# Substitutions in a nanobody against ribosomal protein bL21

The target is bacterial large ribosomal subunit protein bL21: MYAVFETGGKQYRAAEGDVIRVEKIDAPEGGSIDFDKVLMVTDGEEVKIGAPYLSGGKVTATVRGQGRHRKIRIVKFRRRKHSRKQMGHRQPYTEVQITGISAG

The starting nanobody, numbered sequentially along its chain, is: QLQLVESGGGLVQPGGSLRLSCEASGFTSDNYDTYWYRQAPGKQRELVAFIRSNGRIKYADSVKGRFTISRDNAKNTVYLQMNSLRPEDTAIYYCVTLLFDGTEVKLYWGKGTPVTVSS

Computed backbone of the complex, before any changes:
Amino acid sequence: MYAVFETGGKQYRAAEGDVIRVEKIDAPEGGSIDFDKVLMVTDGEEVKIGAPYLSGGKVTATVRGQGRHRKIRIVKFRRRKHSRKQMGHRQPYTEVQITGISAG
Amino acid sequence: QLQLVESGGGLVQPGGSLRLSCEASGFTSDNYDTYWYRQAPGKQRELVAFIRSNGRIKYADSVKGRFTISRDNAKNTVYLQMNSLRPEDTAIYYCVTLLFDGTEVKLYWGKGTPVTVSS
């Protein structure tokens, strides 16, 4: 049984017990998070798909910690610029463990 | 740009046939599941059939023996062959695709293709 849910503008596949990294959420380690933007739940035989979200759909998780992804390079151009400035950027994430899935 | 393009809908008489297509444009992987849903006016959406990336297929009881789902991986296209159509098959048919690409997942909805079964 797994769900597809949306948070921070991205979609994630989750089964109970999975550890995944999602877009940063301001929540303490050990805290509980509910994701209510659930697009799909399936147990292999039954499939429930929302339009776009399942009414009453919920994915629950426990926060494992906060972190940042590996460094990526962000480059900005200006039309008349004589030089190019490169900046390091590490996208923040929240690591969660999935504790429950409900289709509603 | 990733898109689903549905086609093959239209007006058909009872007992007729239509073939719906769902082309997954811009997908670089064949690791995806495809679900056909339909929604008649004033009714809830219902699952019609699905085909998983591993080849598993399921049909709703109301269409078993009349509809056949298949996949052409070379064209990234899933087909729904609808035979022996009945007035109760009248609905907007939606292609829904769940793509698995490494650690990413993406659910795509088509715009829907209308099917009318009427004398």

All structures and changes in binding here are computed, and none is measured.

## Y35N

Q: The starting nanobody has no reliably modelled position on the target, so its contacts are unknown. What happens when Tyr35, in its CDR1, shrinks to asparagine?

A: The mutant ranks about the same, and the start remains the parent sequence. Its placement is still uncertain, so we learn little about this side chain.

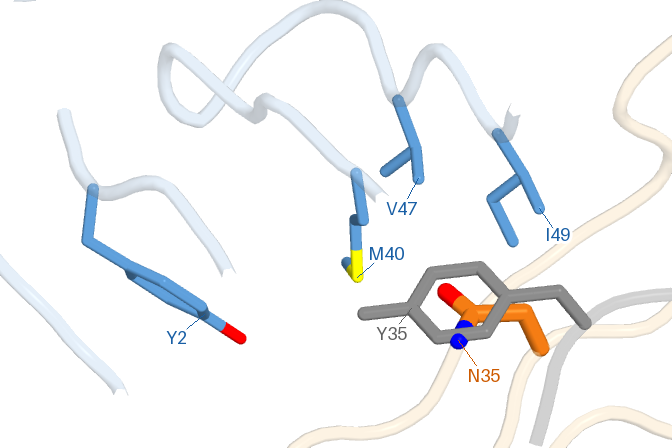
Y35N near target Tyr2, Met40, Val47 and Ile49, with the old side chain gray, the new one orange and target residues blue. Here and below, any dashes link polar atoms that lie close in one sampled model; the discussion ignores those that don't recur across predictions.

## R52S/K58R

Q: In the binder's CDR2, Arg52 becomes serine and Lys58 becomes arginine. Neither has a known partner. How does the pair fare?

A: It is a predicted loss, and the parent sequence stays. There is no trustworthy model of the complex to explain why.

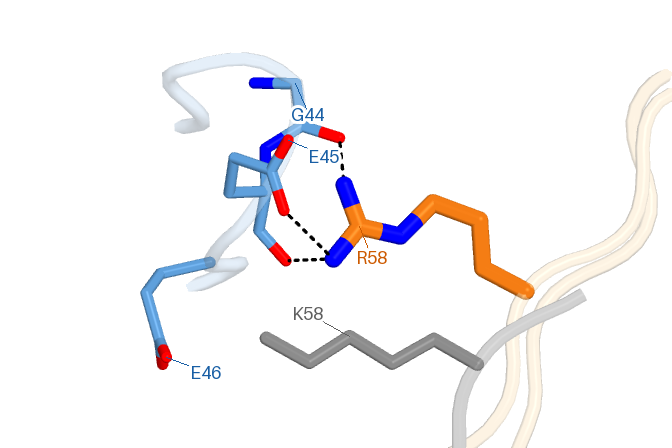
K58R beside target Gly44, Glu45 and Glu46.

## T103H/K106R

Q: What if two CDR3 residues, also without known contacts, change together: Thr103 to histidine and Lys106 to arginine?

A: The mutant ranks better and becomes the parent sequence. The nanobody now has a credible position. Its His103 hydrogen-bonds to the backbone of target Arg13, including a main-chain pairing, and rests against target Ile20. Binder Arg106 only grazes target Gln11. Histidine looks the likelier contributor, though this pair cannot separate the two.

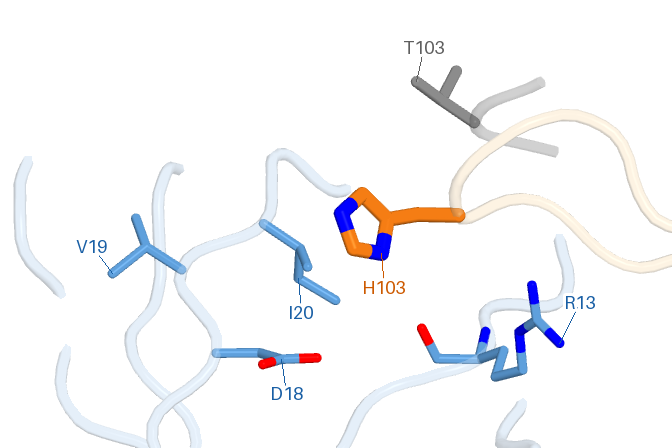
T103H with target Arg13, Asp18, Val19 and Ile20.

## F100W/L107F

Q: Binder Phe100 lies against target Arg13, and binder Leu107 makes a backbone hydrogen bond to target Gln11. What comes of enlarging them to tryptophan and phenylalanine?

A: The change is computed to be unfavorable and is dropped. The nanobody can no longer be placed reliably, perhaps because one or both rings crowd the interface.

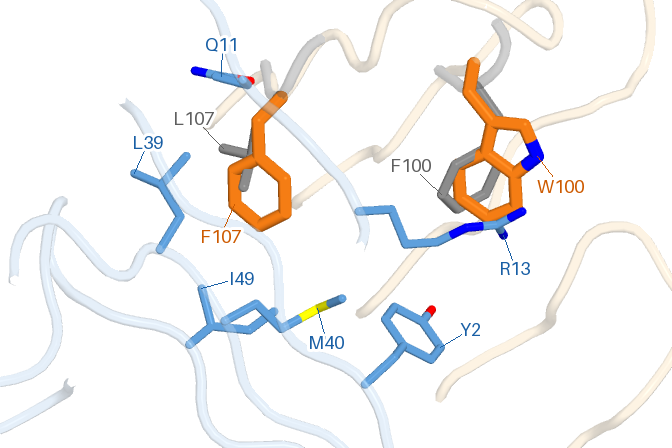
F100W/L107F among target Tyr2, Gln11, Arg13, Leu39, Met40 and Ile49.

## R106E

Q: Binder Arg106 only brushes target Gln11. What does reversing its charge with glutamate do?

A: It brings a predicted gain, and Glu106 joins the parent sequence. Its own contact remains marginal. Elsewhere, binder Arg52 gains a hydrogen bond to target Tyr2, Lys58 a salt bridge to target Glu45, and Leu98 packing against target Val4, while Arg56 stops packing against target Glu45. The local contact does not explain the result; a negative charge may suit a target strand bearing Lys10 and Arg13.

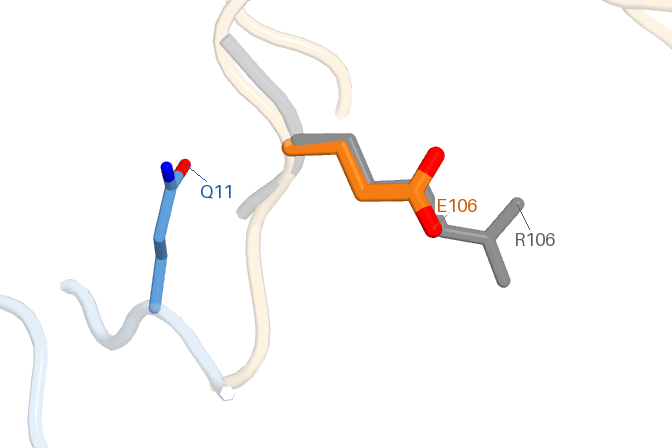
R106E next to target Gln11.

## R56I/K58V

Q: Binder Arg56 and Lys58 both form salt bridges with target Glu45, and Lys58 also packs against it and hydrogen-bonds to its backbone. How do isoleucine and valine compare?

A: The modelled interface deteriorates, so both basic residues stay. Ile56 finds no lasting partner, and Val58 keeps only the packing. Hydrocarbon side chains probably serve this acidic loop poorly because they cannot pair with its charge.

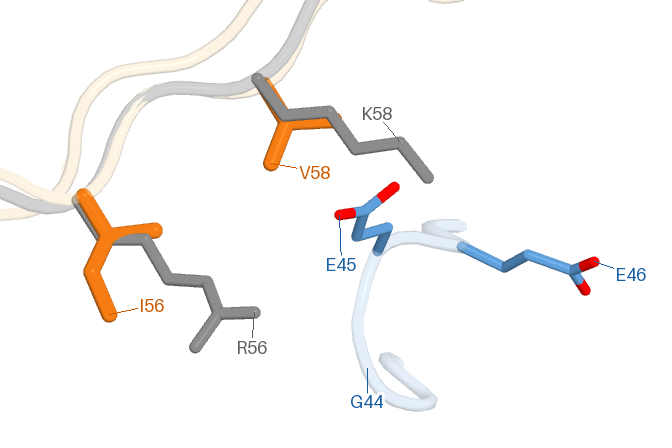
R56I/K58V beside target Gly44, Glu45 and Glu46.

## F50V/V105Q

Q: Binder Phe50 leans on target Val47. Binder Val105 sits among target Val4, Gln11, Tyr12 and Arg13, pairing backbones with Gln11. What follows when they become valine and glutamine, respectively?

A: A large predicted loss follows, and the mutant is set aside. It has no dependable placement. A smaller residue at 50 may give up packing, and an amide at 105 may be costly to bury, but either could be responsible.

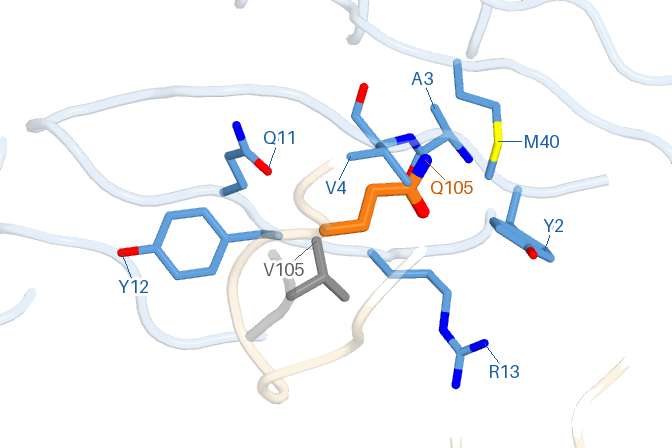
V105Q, laid onto the parent's pose, with target Val4, Gln11, Tyr12 and Arg13 among the residues drawn.

## H103T

Q: In the parent sequence, His103 hydrogen-bonds to the backbone of target Arg13 and contacts target Asp18 and Ile20. What if it alone returns to threonine?

A: The mutant ranks far worse, so histidine stays. Thr103 keeps the main-chain pairing and the Ile20 contact, but loses the additional hydrogen bond and the Asp18 contact. Binder Leu98 also leaves target Val4, and Leu107 loses its bond to target Gln11. This single substitution shows that the side chain matters, probably because histidine offers both a flat packing surface and hydrogen bonding at longer reach.

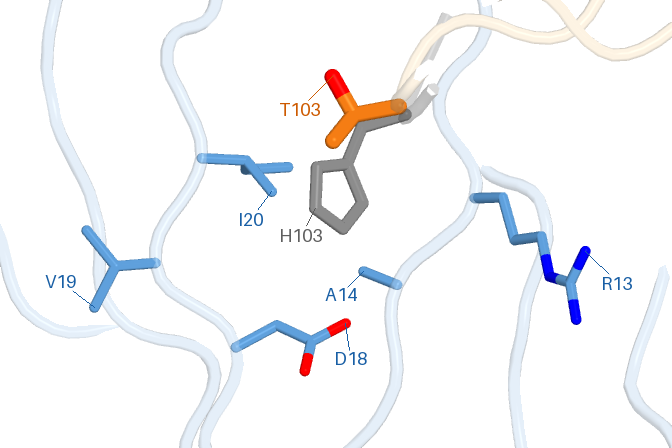
H103T with target Arg13, Ala14, Asp18, Val19 and Ile20.

## E104L/L107Q

Q: Binder Glu104 forms a salt bridge with target Lys10 and lies against target Tyr12. Binder Leu107 contacts target Leu39 and bonds through its backbone to target Gln11. What do leucine at 104 and glutamine at 107 bring?

A: Together they are computed to be strongly unfavorable, leaving the parent sequence unchanged. Leu104 packs against target Lys10 and Tyr12, but Gln107 only skims target Gln11, Leu39 and Ile49, and binder Leu98 loses target Val4. A polar amide may fit badly on that greasy surface, though the substitutions are not separated here.

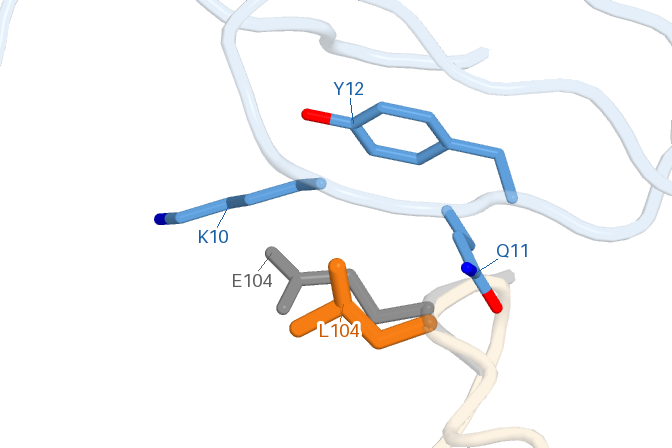
E104L beside target Lys10, Gln11 and Tyr12.

## V105M/L107Q

Q: Binder Val105 nestles against target Val4 and the strand from Gln11 to Arg13, while Leu107 meets target Gln11 and Leu39. Suppose they become methionine and glutamine?

A: The predicted loss is large, and neither is kept. The complex cannot be modelled with confidence. Methionine may be too long for the site, or Gln107 may account for the result alone.

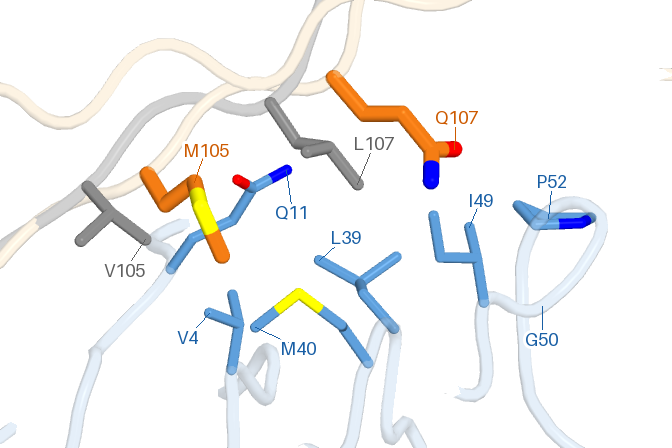
V105M/L107Q near target Val4, Gln11, Leu39, Met40 and Ile49.

## F50H/F100W

Q: Binder Phe50 covers target Val47, and Phe100 meets target Arg13. How do other rings fare, histidine at 50 and tryptophan at 100?

A: The modelled interface deteriorates sharply, and both phenylalanines remain. His50 hardly reaches target Glu45 and Val47, while Trp100 still contacts target Arg13. Binder Arg52 loses its hydrogen bond to target Tyr2, and Arg56 its salt bridge to target Glu45. The smaller, more polar ring may loosen CDR2, although tryptophan's bulk could also contribute.

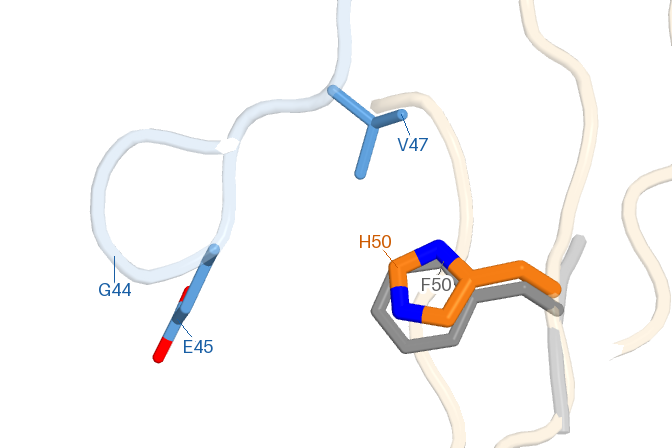
F50H with target Gly44, Glu45 and Val47.

## F50Q/E106H

Q: Binder Phe50, over target Val47, becomes glutamine, and Glu106, at the edge of target Gln11, becomes histidine. Where does this mutant rank?

A: It ranks far worse and is discarded. Its placement is too uncertain to read contacts from, so the missing aromatic surface and the missing negative charge are both possible causes.

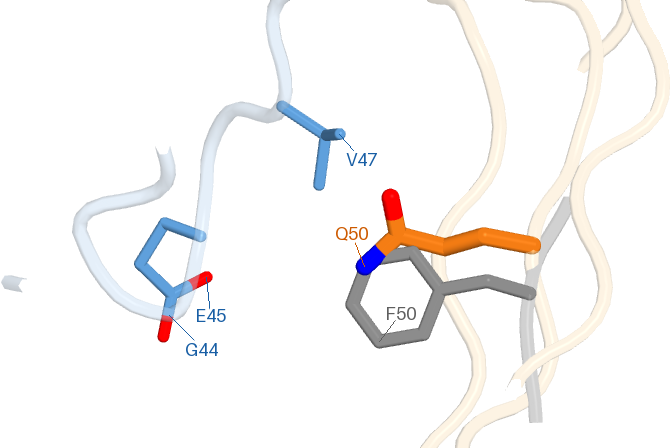
F50Q with target Gly44, Glu45 and Val47.

## G102A

Q: Binder Gly102 makes only glancing contact with target Arg13. What does adding a methyl group do?

A: Alanine causes a large predicted loss, so glycine stays. Ala102 has no consistent partner, binder Arg52 loses its bond to target Tyr2, and Leu107 lifts off target Leu39. Glycine permits backbone angles that other residues resist, and CDR3 may need them here.

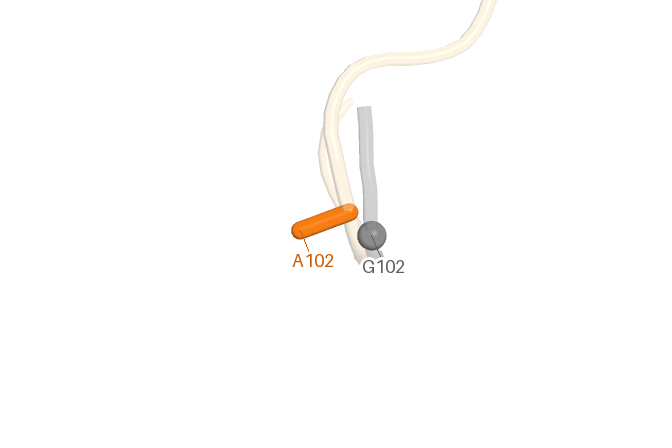
G102A in the binder, with no target residue close enough to be drawn.

## L98V/E104L

Q: Binder Leu98 touches target Val4, while Glu104 pairs with the charge of target Lys10 and rests on target Tyr12. What happens with valine at 98 and leucine at 104?

A: The modelled interface improves greatly, giving a new parent sequence. Val98 packs against target Met40, and Leu104 against target Lys10 and Tyr12. Binder Phe50 gains contact with target Glu45, and Phe100 with target Tyr2. Binder Arg52 moves its hydrogen bond from target Tyr2 to the backbone of target Gly44. Binder Lys58 gives up its salt bridge to target Glu45, and Leu107 its packing against target Leu39.

The nanobody seems to settle into a better nonpolar fit, though neither substitution can claim sole credit. Since Leu104 is accommodated here, Gln107 becomes the stronger suspect in E104L/L107Q.

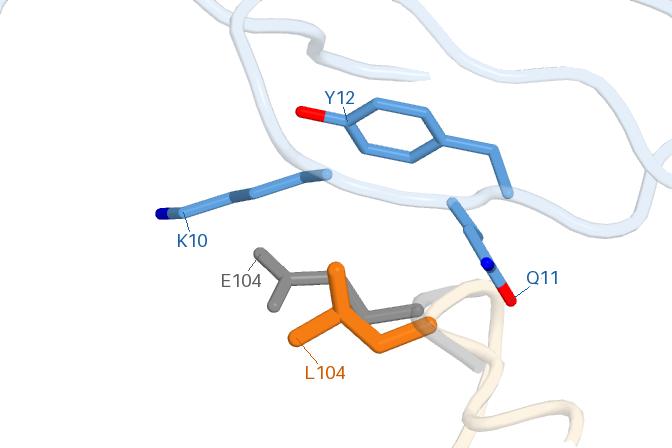
E104L alongside target Lys10, Gln11 and Tyr12.

## L104V/E106P

Q: Binder Leu104 now lies across target Lys10 and Tyr12, and Glu106 brushes target Gln11. What if they become valine and proline?

A: The pair ranks far worse and is not retained. Both new residues merely graze target Gln11, and binder Gly102 and His103 lose backbone bonds to target Arg13. Binder Asp33 and Tyr35 gain hydrogen bonds to target Tyr2, and Lys58 shifts its salt bridge from target Glu46 to Glu45. Valine may lack reach, and proline may distort the backbone that runs along the target strand.

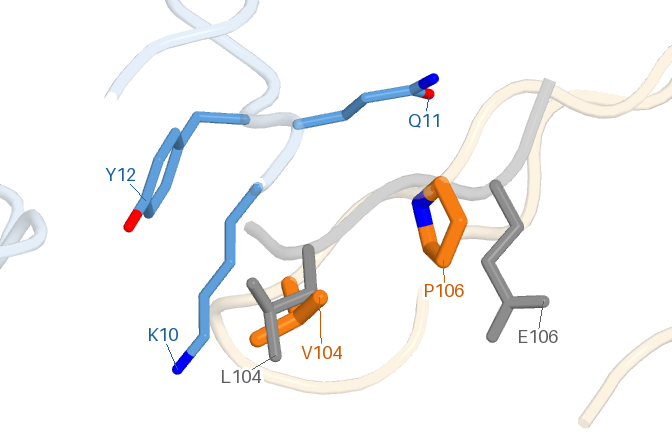
L104V/E106P near target Lys10, Gln11 and Tyr12.

## Y35D/R56K

Q: Binder Tyr35 packs against target Met40, Val47 and Ile49, while Arg56 now scarcely meets target Glu45. How do aspartate at 35 and lysine at 56 fare?

A: They are computed to be highly unfavorable, and the parent sequence stands. Asp35 just reaches target Val47, and Lys56 skims target Gly44 and Glu45. Binder Phe50, Arg52 and Val98 lose their respective contacts with target Glu45, Gly44 and Met40. A short, charged side chain probably covers this hydrophobic patch poorly. Y35N may have been neutral because that parent had no settled interface to disturb.

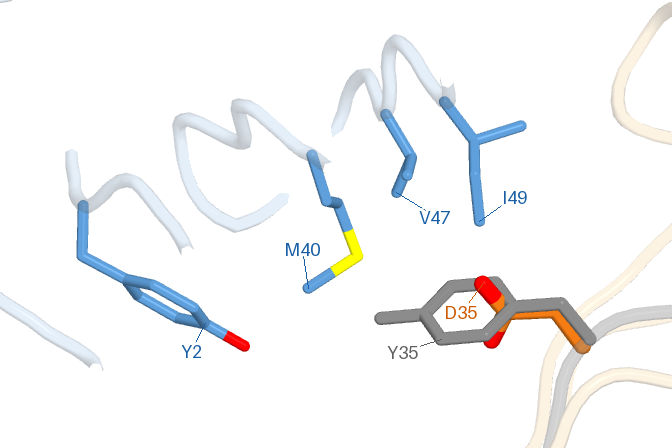
Y35D among target Tyr2, Met40, Val47 and Ile49.

## F100Q/V105E

Q: Binder Phe100 contacts target Tyr2 and Arg13, and Val105 sits against target Val4, Gln11, Tyr12 and Arg13. What results from glutamine at 100 and glutamate at 105?

A: The result is a large predicted loss, and neither is carried forward. Both pack only against target Arg13. Binder His103 loses its main-chain pairing, Tyr35 leaves target Ile49, and Val98 moves from target Met40 to Arg13. New hydrogen bonds from binder Asp33 and Tyr35 to target Tyr2 apparently cannot replace the lost packing and pairing.

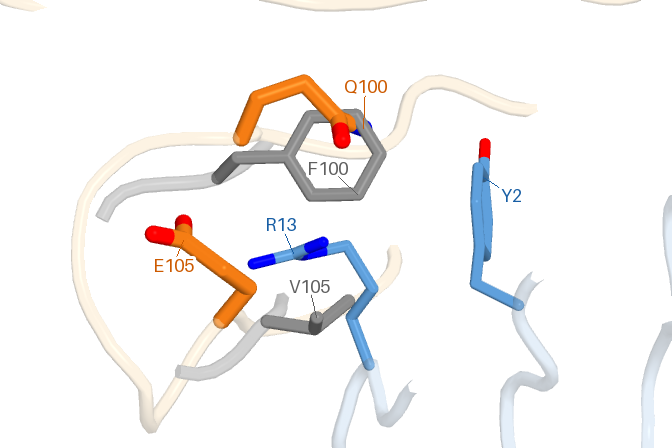
F100Q/V105E with target Tyr2 and Arg13, the parent binder laid onto the mutant's pose.

## What the predictions favor

The best-ranked design carries L98V/T103H/E104L/K106E, ranks far better than the start and has a confidently modelled interface: QLQLVESGGGLVQPGGSLRLSCEASGFTSDNYDTYWYRQAPGKQRELVAFIRSNGRIKYADSVKGRFTISRDNAKNTVYLQMNSLRPEDTAIYYCVTVLFDGHLVELYWGKGTPVTVSS

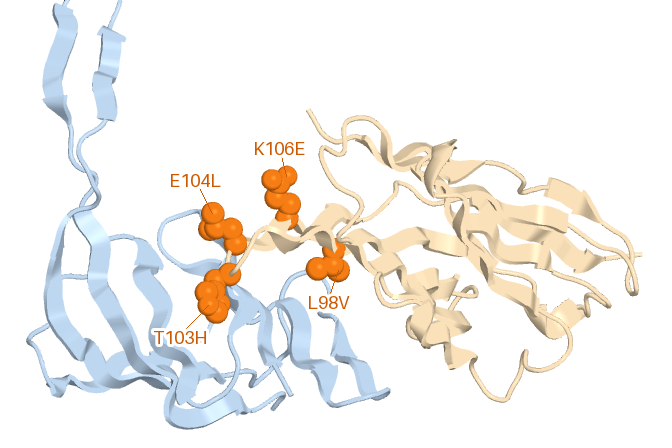
The whole complex, with the target pale blue, the binder pale orange and side chains that differ from the start as orange spheres.

The predictions favor a CDR3 that hydrogen-bonds along target Gln11 to Arg13 through the backbones of binder Gly102, His103, Val105 and Leu107. Single substitutions support glycine over alanine at 102, histidine over threonine at 103, and glutamate over arginine at 106.

Paired substitutions give less direct support for nonpolar packing by binder Val98, Phe100, Leu104, Val105 and Leu107. The target's hydrophobic patch of Met40, Val47 and Ile49 appears to want aromatic cover from binder Tyr35 and Phe50, joined by the untested framework residues Tyr37 and Trp109. The target's polar stretch from Thr42 to Glu46 suits hydrogen-bond donors and positive charge, supplied by binder Arg52 and Lys58.

The rankings advise against polar or charged replacements at the binder's packing positions, extra bulk at 100, 105 or 107, proline at 106, and removing the basic residues facing target Glu45 and Glu46. Each of these cautions rests on mutants with two substitutions.